# A minibinder interface with an SRPBCC family protein

The target was an SRPBCC family protein from Actinomycetota: MPTISVTREIAAPPERVWAVVTDIDRAAEVMKGIDTVERVGGGTGFEVGTTWRETRTMLGRQSTETMTVTAIEPGRSYTVEADSHGTHFTSVITVTAQGDGTLLAMTFGGEAQGLAAKLAGALGKLFEGATRKLVRRDLDDIAAAAEA

The starting design was a minibinder of 71 residues: DIEVERVERKTERVEDADGSGRDVFVIVIIFAVDGREVVVTERLPRSELRSARQLFLYTVDMVAIAQEDDR

Co-folded model of the target and the binder:
Amino acid sequence: MPTISVTREIAAPPERVWAVVTDIDRAAEVMKGIDTVERVGGGTGFEVGTTWRETRTMLGRQSTETMTVTAIEPGRSYTVEADSHGTHFTSVITVTAQGDGTLLAMTFGGEAQGLAAKLAGALGKLFEGATRKLVRRDLDDIAAAAEA
Amino acid sequence: DIEVERVERKTERVEDADGSGRDVFVIVIIFAVDGREVVVTERLPRSELRSARQLFLYTVDMVAIAQEDDR
């Protein structure tokens, strides 16, 4: 799957946006698409190795993915890796000052194997489009929380 | 437009080099893409069928999400 990049301008300082996106314990309160978050490793803060299970309902079906923080540039970016439906994905979340506010960016890319690779090859644009919509929804929810 | 037209599932009996047999499950997913048929075929051991079913349901959901407000 090609790398997807989605951005959202947020009318809040970068420090506030960073606090929102790194508060794993409140993620389900912030992002409407998340049912639950359960920490499974890496302590109680937000650091390299922080690991959680994230459960979402998509069109009436639940799925749970295990997310791990693999890199952090404090106050600026972090990297999350997970395996989902036959794909190993990497996502980078970046917080950049922009005027009096913030540009929040998320990139999303992955390598699929087996059946998932064959489906991604056949339906690549479709999966890209759907992924952009799901990411946009999350970024909009983050913006709402940061601007509140 | 992209739609999942049908899913076919079947079992094939395959002989290994040592003469023993095993079941291989074949999943065929057929899509209609702009009036053309696209066929995805995968052969799986029984141990992977639950994962393949979950991926199929995920694929159906992704089709539906992609087509929201794009009609």

The site centered on a largely helical stretch of the target, from L115 to R137, together with nearby M58, L59, R61 and H85. Target L119, L123, L126 and F127 offered a hydrophobic surface, while R61, K118, K133 and R137 supplied positive charge. The binder met this site with its helix and its second and third strands. All structures here were predicted, and every statement about binding rests on scoring their interfaces rather than on measurement.

Each variant was made from the best design so far, called the reference, and compared with it.

## The binder helix and the chain ends

Variant 1 combined K10->M in the first strand with L57->E in the helix. K10 had no lasting contact with the target, while L57 lay against target R61 and made a backbone hydrogen bond to it. The variant outperformed the starting design in silico and became the reference. E57 stayed against R61 and formed a salt bridge, M10 made no steady contact, and binder V63 lost touch with target L126. Pairing a carboxylate with arginine plausibly helped, although neither substitution was tested alone.

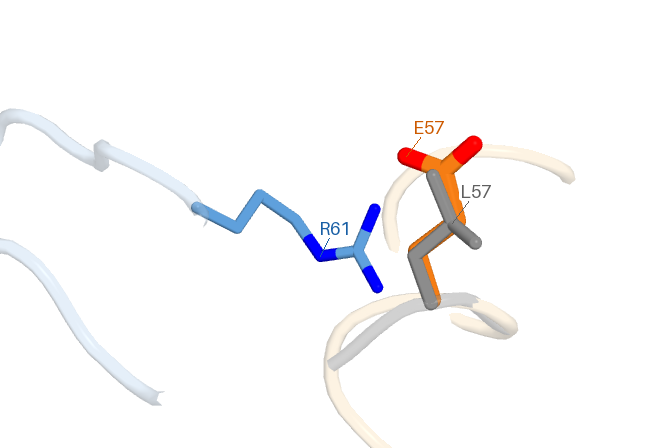
L57->E beside target R61, with the old side chain in gray, the new one in orange and the target residue in blue. Throughout, dashed lines are the polar contacts of just the one model drawn; a bond that most other predictions lack is treated as absent in the text.

Variant 2 carried two helix substitutions, L55->A and I65->F. L55 had touched target H85, L115, A116 and L119, and I65 had rested against target M58, L59, A130, K133 and L134. The pair was predicted to be strongly deleterious. No reliable binding pose emerged. Alanine may have left a hydrophobic gap, or the rigid phenyl ring may have crowded a space suited to isoleucine.

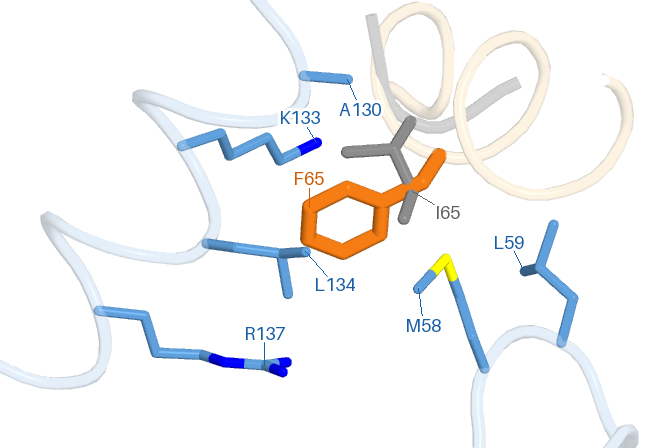
I65->F among target M58, L59, A130, K133, L134 and R137.

In variant 3, V38->P in the third strand accompanied E68->K in the C-terminal loop. V38 had only grazed target A122, whereas E68 had made a salt bridge with target R137 and a backbone hydrogen bond to K133. By the score, this variant was far inferior, and it could not be placed on the target with confidence. Lysine could have been repelled by those basic residues, and proline, which lacks an amide hydrogen, could have disrupted the strand.

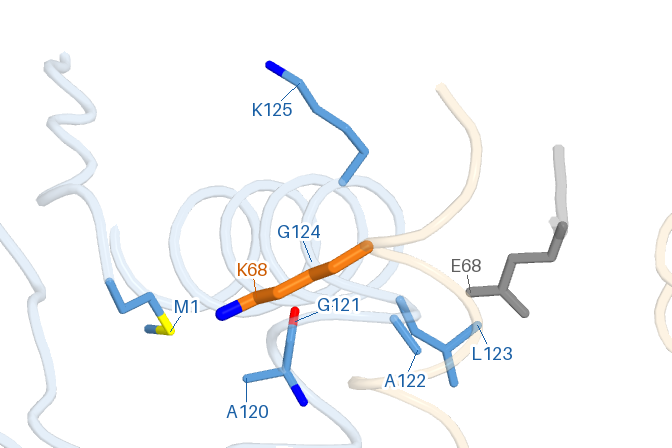
E68->K, with the variant laid onto the earlier design's pose and target M1 and A120 through K125 drawn.

Variant 4 introduced I2->E and E3->V in the N-terminal loop and E12->L in the first strand. Of the old residues, only I2 had a steady partner, target L126. The variant outperformed the reference by a wide margin in silico, and all three substitutions were carried forward. None of the new residues touched the target consistently, so the contacts did not explain the gain. An effect on the binder's own conformation was one possibility.

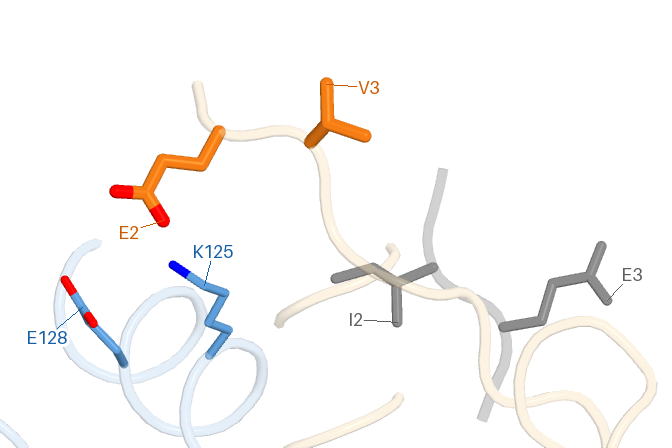
I2->E and E3->V near target K125 and E128, with the old binder laid onto the new pose.

Variant 5 brought together E2->D, E42->Q and D70->Y. E2 had no regular partner, but E42 in the third strand had touched target L115 and paired with K118, and D70 had paired with target K133. The variant was predicted to bind much more weakly, and its pose was uncertain. Removing acids that faced target lysines was a likely cause, although their separate contributions could not be resolved.

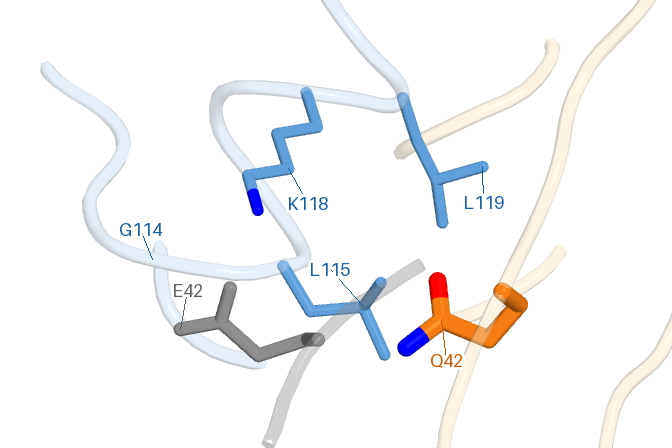
E42->Q near target G114, L115, K118 and L119, with the variant laid onto the earlier design's pose.

## Around target R61, H85 and L119

Variant 6 paired V40->L with the reversion E57->L. V40 had leaned on target K118 and L119, and E57 had held the salt bridge to target R61. The combination was predicted to be neutral, and the reference was kept. L40 touched the same residues as valine, L57 traded the salt bridge for a backbone hydrogen bond, and binder I65 lost contact with target L59. Either the bridge from position 57 was worth little, or the larger side chain at position 40 offset its loss.

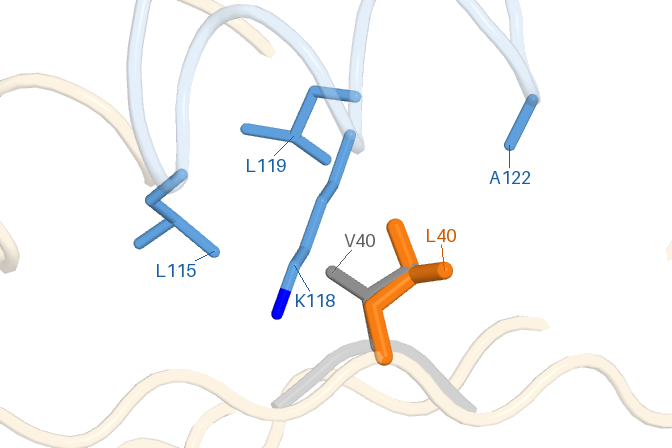
V40->L beside target L115, K118, L119 and A122.

Variant 7 contained T41->W, E57->D and D70->Q. T41 had made a backbone hydrogen bond to target K118, while E57 and D70 had formed salt bridges with target R61 and K133, respectively. It performed about as well as the reference in silico and was not adopted. W41 kept the hydrogen bond, as a main-chain interaction would allow, and the shorter D57 still reached R61. Q70 had no steady contact, suggesting that the bridge from position 70 was dispensable in this setting.

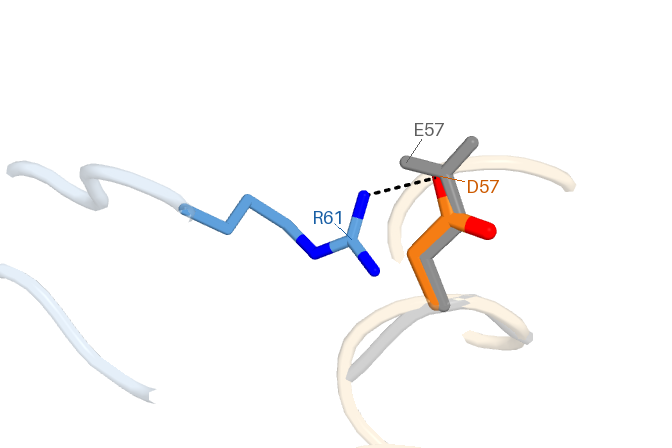
E57->D beside target R61.

In variant 8, E57->L appeared with D1->G and E15->R. Only E57 had engaged the target, through R61. This variant was inferior by the score. L57 still touched R61 without a salt bridge, G1 and R15 found no partners, and binder T59 gained contact with target L119. Since leucine had been tolerated in variant 6, the lost bridge was an incomplete explanation. All three substitutions made the binder less negative, which may have suited this basic site poorly.

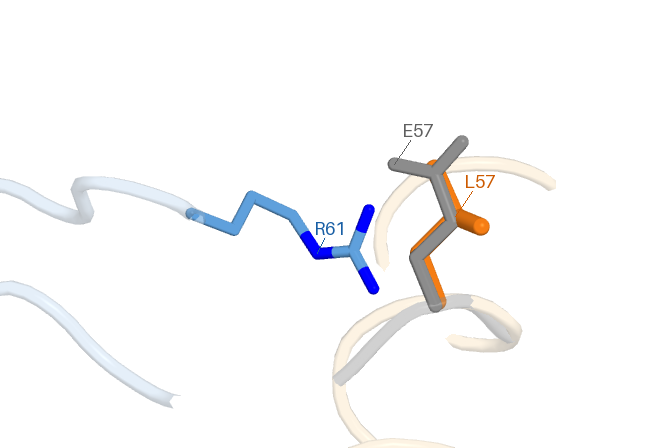
E57->L beside target R61.

Variant 9 joined M10->L to Y58->T. M10 had brushed target L123, and binder Y58 had lain against target M58 and H85. The variant underperformed in silico. L10 made no lasting contact, and T58 scarcely reached H85, although binder Q54 now touched that histidine. The small threonine probably could not cover the surface that the aromatic ring had occupied.

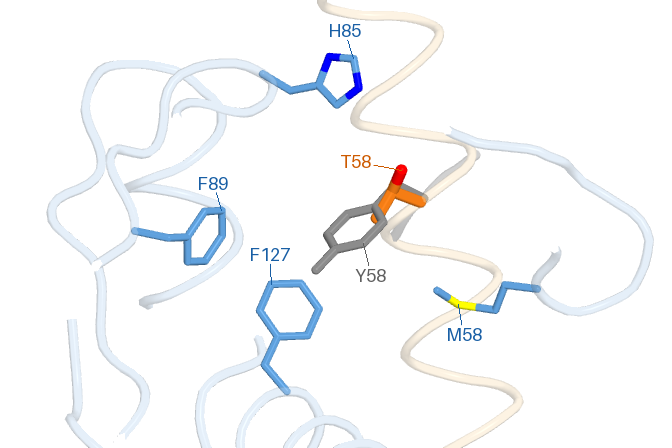
Y58->T among target M58, H85, F89 and F127.

Variant 10 carried E2->V and T11->P, at positions with no steady target contact. Binding was predicted to be weaker. V2 reached target L126, P11 had no partner, and binder I29 lost its contact with target L119. Proline may have distorted the first strand. Alternatively, a hydrophobic residue at position 2 may have been unfavorable, which would also fit variant 4.

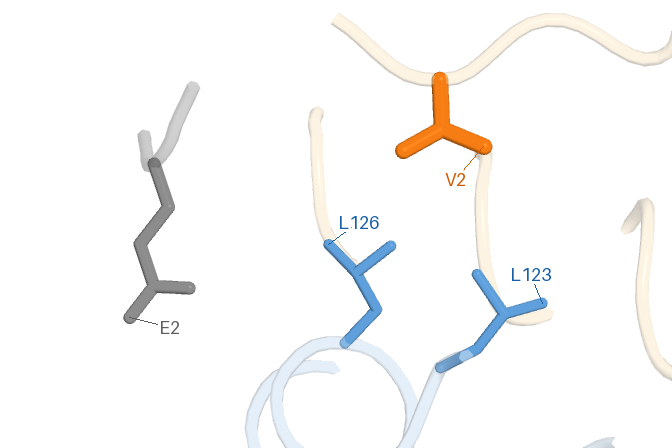
E2->V near target L123 and L126, with the old binder laid onto the new pose.

Variant 11 combined R22->K, at a loop position without target contact, with L55->F. L55 had sat against target H85, L115, A116 and L119. The variant was predicted to bind more tightly and became the reference. K22 had no partner, and F55 retained H85, A116 and L119. Elsewhere, binder E5 gained a salt bridge with target K125, and binder V28 and I30 met target L119 and L123, replacing contacts from I29 and F31. The larger ring plausibly suited this mostly nonpolar patch, but its effect could not be separated from R22->K or the rearranged strand contacts.

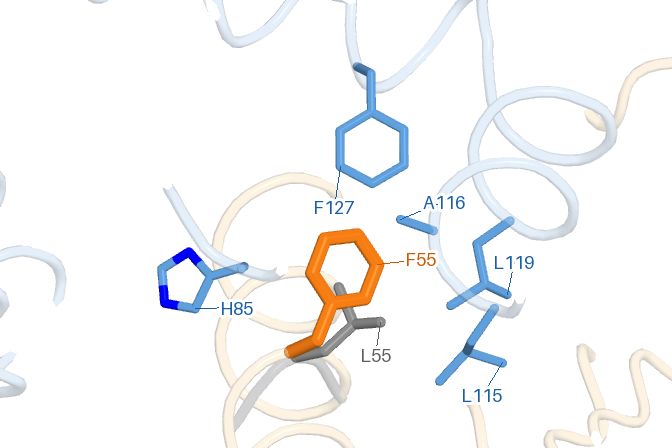
L55->F among target H85, L115, A116, L119 and F127.

## The lysine rim and the hydrophobic center

Variant 12 made the substitutions E5->Y and E42->D. E5 had paired with target K125, and E42 had paired with target K118 while touching G114 and L115. The result was far inferior by the score. D42 kept its salt bridge and hydrogen-bonded to the L115 backbone, but Y5 had no steady contact. Binder V3 lost target K125, and binder V4 lost both target L123 and a main-chain hydrogen bond with A122, while I29 and F31 regained earlier contacts. Release of the N-terminal loop seemed the likelier cause, though a cost from the shorter acid remained possible.

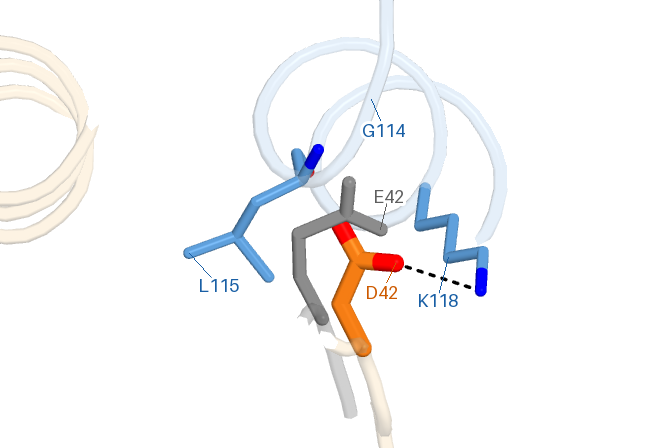
E42->D beside target G114, L115 and K118.

Variant 13 coupled V3->N with M62->T. V3 had touched target K125, and M62 had extended from the helix to target M58, F127, A130 and L134. These substitutions were predicted to be highly deleterious, and no dependable pose was obtained. Threonine is shorter, more polar and less favorable in a helix than methionine, so it may have left this hydrophobic center unfilled. Asparagine could also have unsettled the loop.

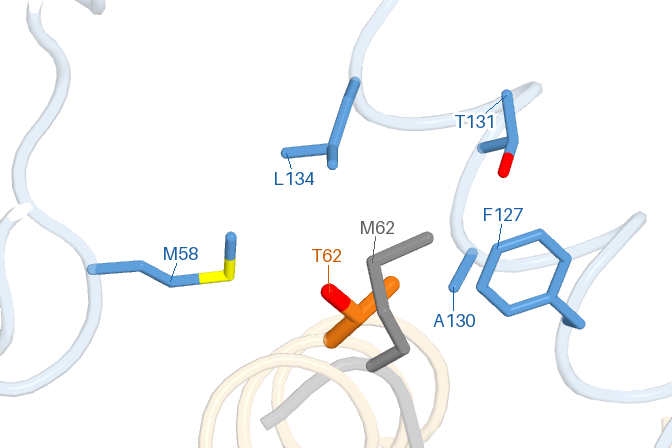
M62->T among target M58, F127, A130, T131 and L134.

In variant 14, Y58->S came with E68->Q. Binder Y58 had covered target M58, H85 and F127, and E68 had bonded to target K133 and R137. The variant greatly underperformed in silico. S58 only skimmed M58 and H85, while Q68 kept the backbone hydrogen bond to K133 but lost the salt bridge to R137. Binder V3 and V4 also lost contacts. As in variant 9, a small polar residue seemed a poor replacement for tyrosine, and the missing charge may have added to the cost.

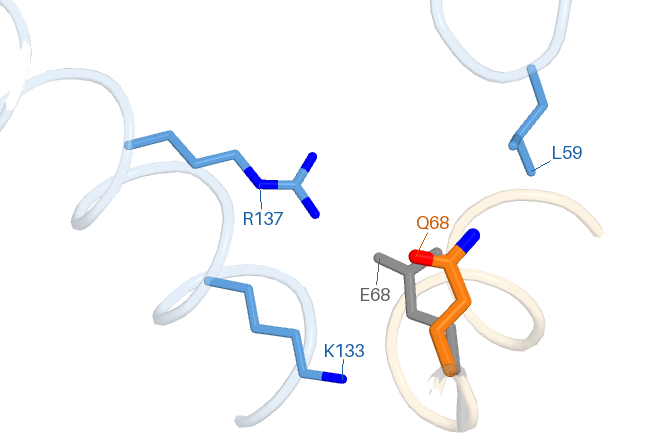
E68->Q near target L59, K133 and R137.

Variant 15 comprised V3->W, E42->Q and M62->R. V3 had touched target K125, E42 had paired with target K118, and M62 had occupied the patch around target F127. Much weaker binding was predicted, with no trustworthy pose. Arginine would have brought a charge into nonpolar surroundings, a plausible penalty, although the bulky tryptophan and the lost acid could also have contributed.

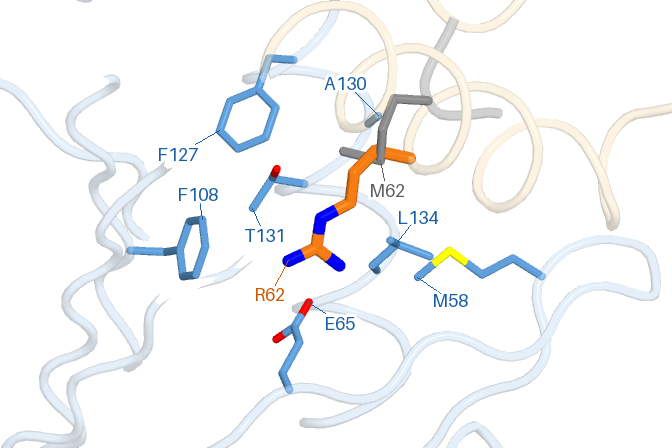
M62->R with target M58, E65, F108, F127, A130, T131 and L134.

Variant 16 paired F55->S with D70->E. F55 had contacted target H85, A116 and L119, and D70 had formed a salt bridge with target K133. The score marked this variant as far inferior. S55 hydrogen-bonded to the H85 backbone but lost the hydrophobic contacts, E70 had no steady partner, and binder V4 shifted from target A122 and L123 to L126. Because variant 7 had tolerated loss of the same salt bridge, removal of the ring was the more probable cause.

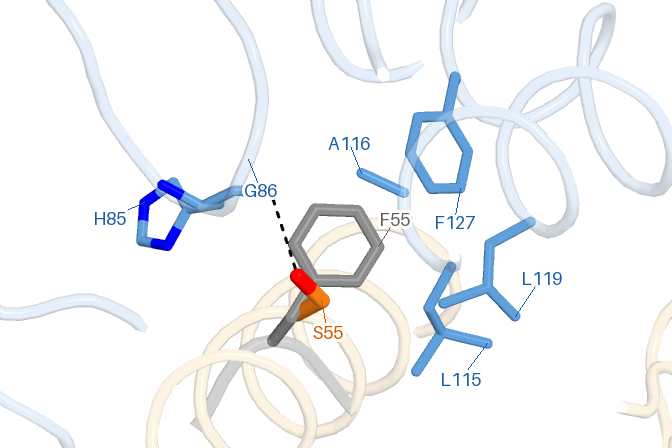
F55->S among target H85, G86, L115, A116, L119 and F127.

Variant 17 carried V3->G and I30->K. V3 had rested on target K125, and I30 on target L123. In silico, it underperformed severely. Neither new residue held a contact, and binder V4 and E5 lost contacts too, while V7 settled against target L123 and L126. Glycine may have made the loop too flexible, and lysine was probably a poor partner for the target leucine.

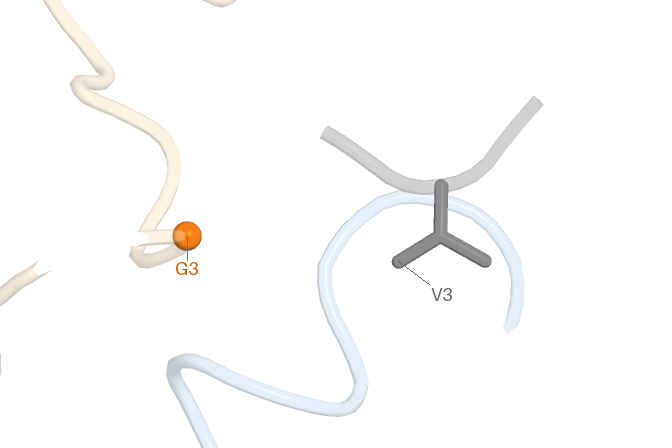
V3->G, with the old binder laid onto the new pose and no target residue close enough to be drawn.

Variant 18 altered the third strand with V38->K and E42->Y. V38 had lightly touched target A122, and E42 had contacted target G114, L115 and K118. The pair was predicted to be deleterious. K38 remained at the fringe of A122, Y42 kept G114 and L115 without the salt bridge to K118, and binder V3 lost target K125. Every variant lacking an acid at position 42 had underperformed, suggesting that the charge mattered, although each carried other substitutions.

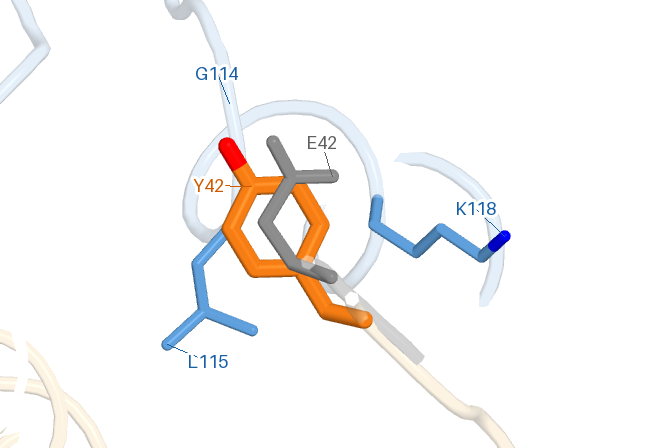
E42->Y beside target G114, L115 and K118.

Variant 19 combined E5->W, V7->S and I65->K. E5 had paired with target K125, V7 had grazed target L123 and L126, and I65 had fitted against target M58, A130, K133 and L134. The variant was predicted to bind far more weakly, and its placement was unresolved. Lysine at position 65 would have faced hydrophobic residues next to a like charge, and tryptophan could not have kept the salt bridge. Either might have accounted for the result.

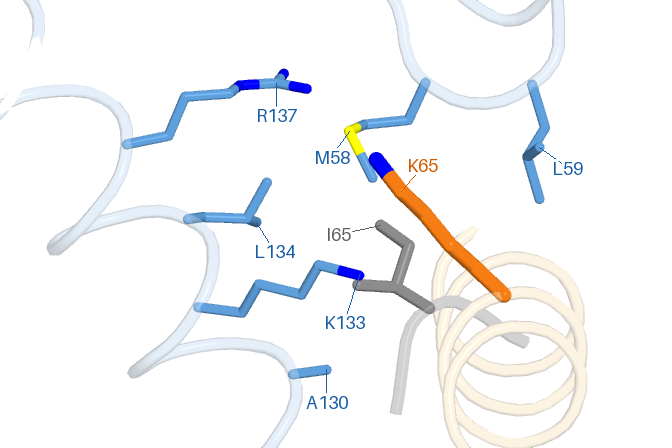
I65->K among target M58, L59, A130, K133, L134 and R137.

## The interface as a whole

The best design was variant 11, which far outperformed the starting design in silico and had a confidently predicted interface. It carried I2->E, E3->V, K10->M, E12->L, R22->K, L55->F and L57->E.

Its sequence was: DEVVERVERMTLRVEDADGSGKDVFVIVIIFAVDGREVVVTERLPRSELRSARQFFEYTVDMVAIAQEDDR

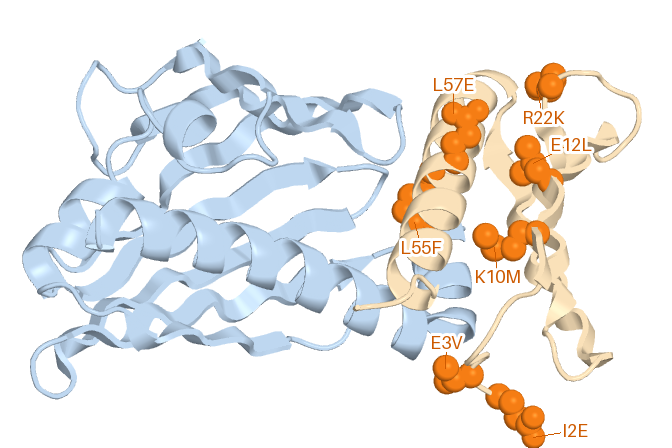
The final complex, with the target in pale blue, the binder in pale orange and the side chains that differ from the start as orange spheres.

The predictions favored a binder helix with large, mostly nonpolar side chains: F55 against target H85, A116 and L119, Y58 against target M58, H85 and F127, and M62 and I65 against target M58, A130 and L134. Aliphatic V28, I30 and V40 extended this surface over target L119 and L123. The N-terminal loop added V3 and V4 along target A122, L123 and K125, and loss of those contacts repeatedly accompanied weaker predicted binding.

Around that center, the favored design set acids against the target's basic residues: binder E5 with K125, E42 with K118, E68 with R137, and E57 and D61 with target R61. Binder positions 40, 41, 57 and 70 tolerated some substitutions, while D61 was never varied.

Because substitutions always came in groups, these preferences remained inferences. The predictions argued against small side chains at binder positions 55 and 58, polar or charged ones at 30, 62 and 65, removal of the acids at 5, 42 and 68, and proline in the strands. They favored a well-filled hydrophobic center with an acidic rim.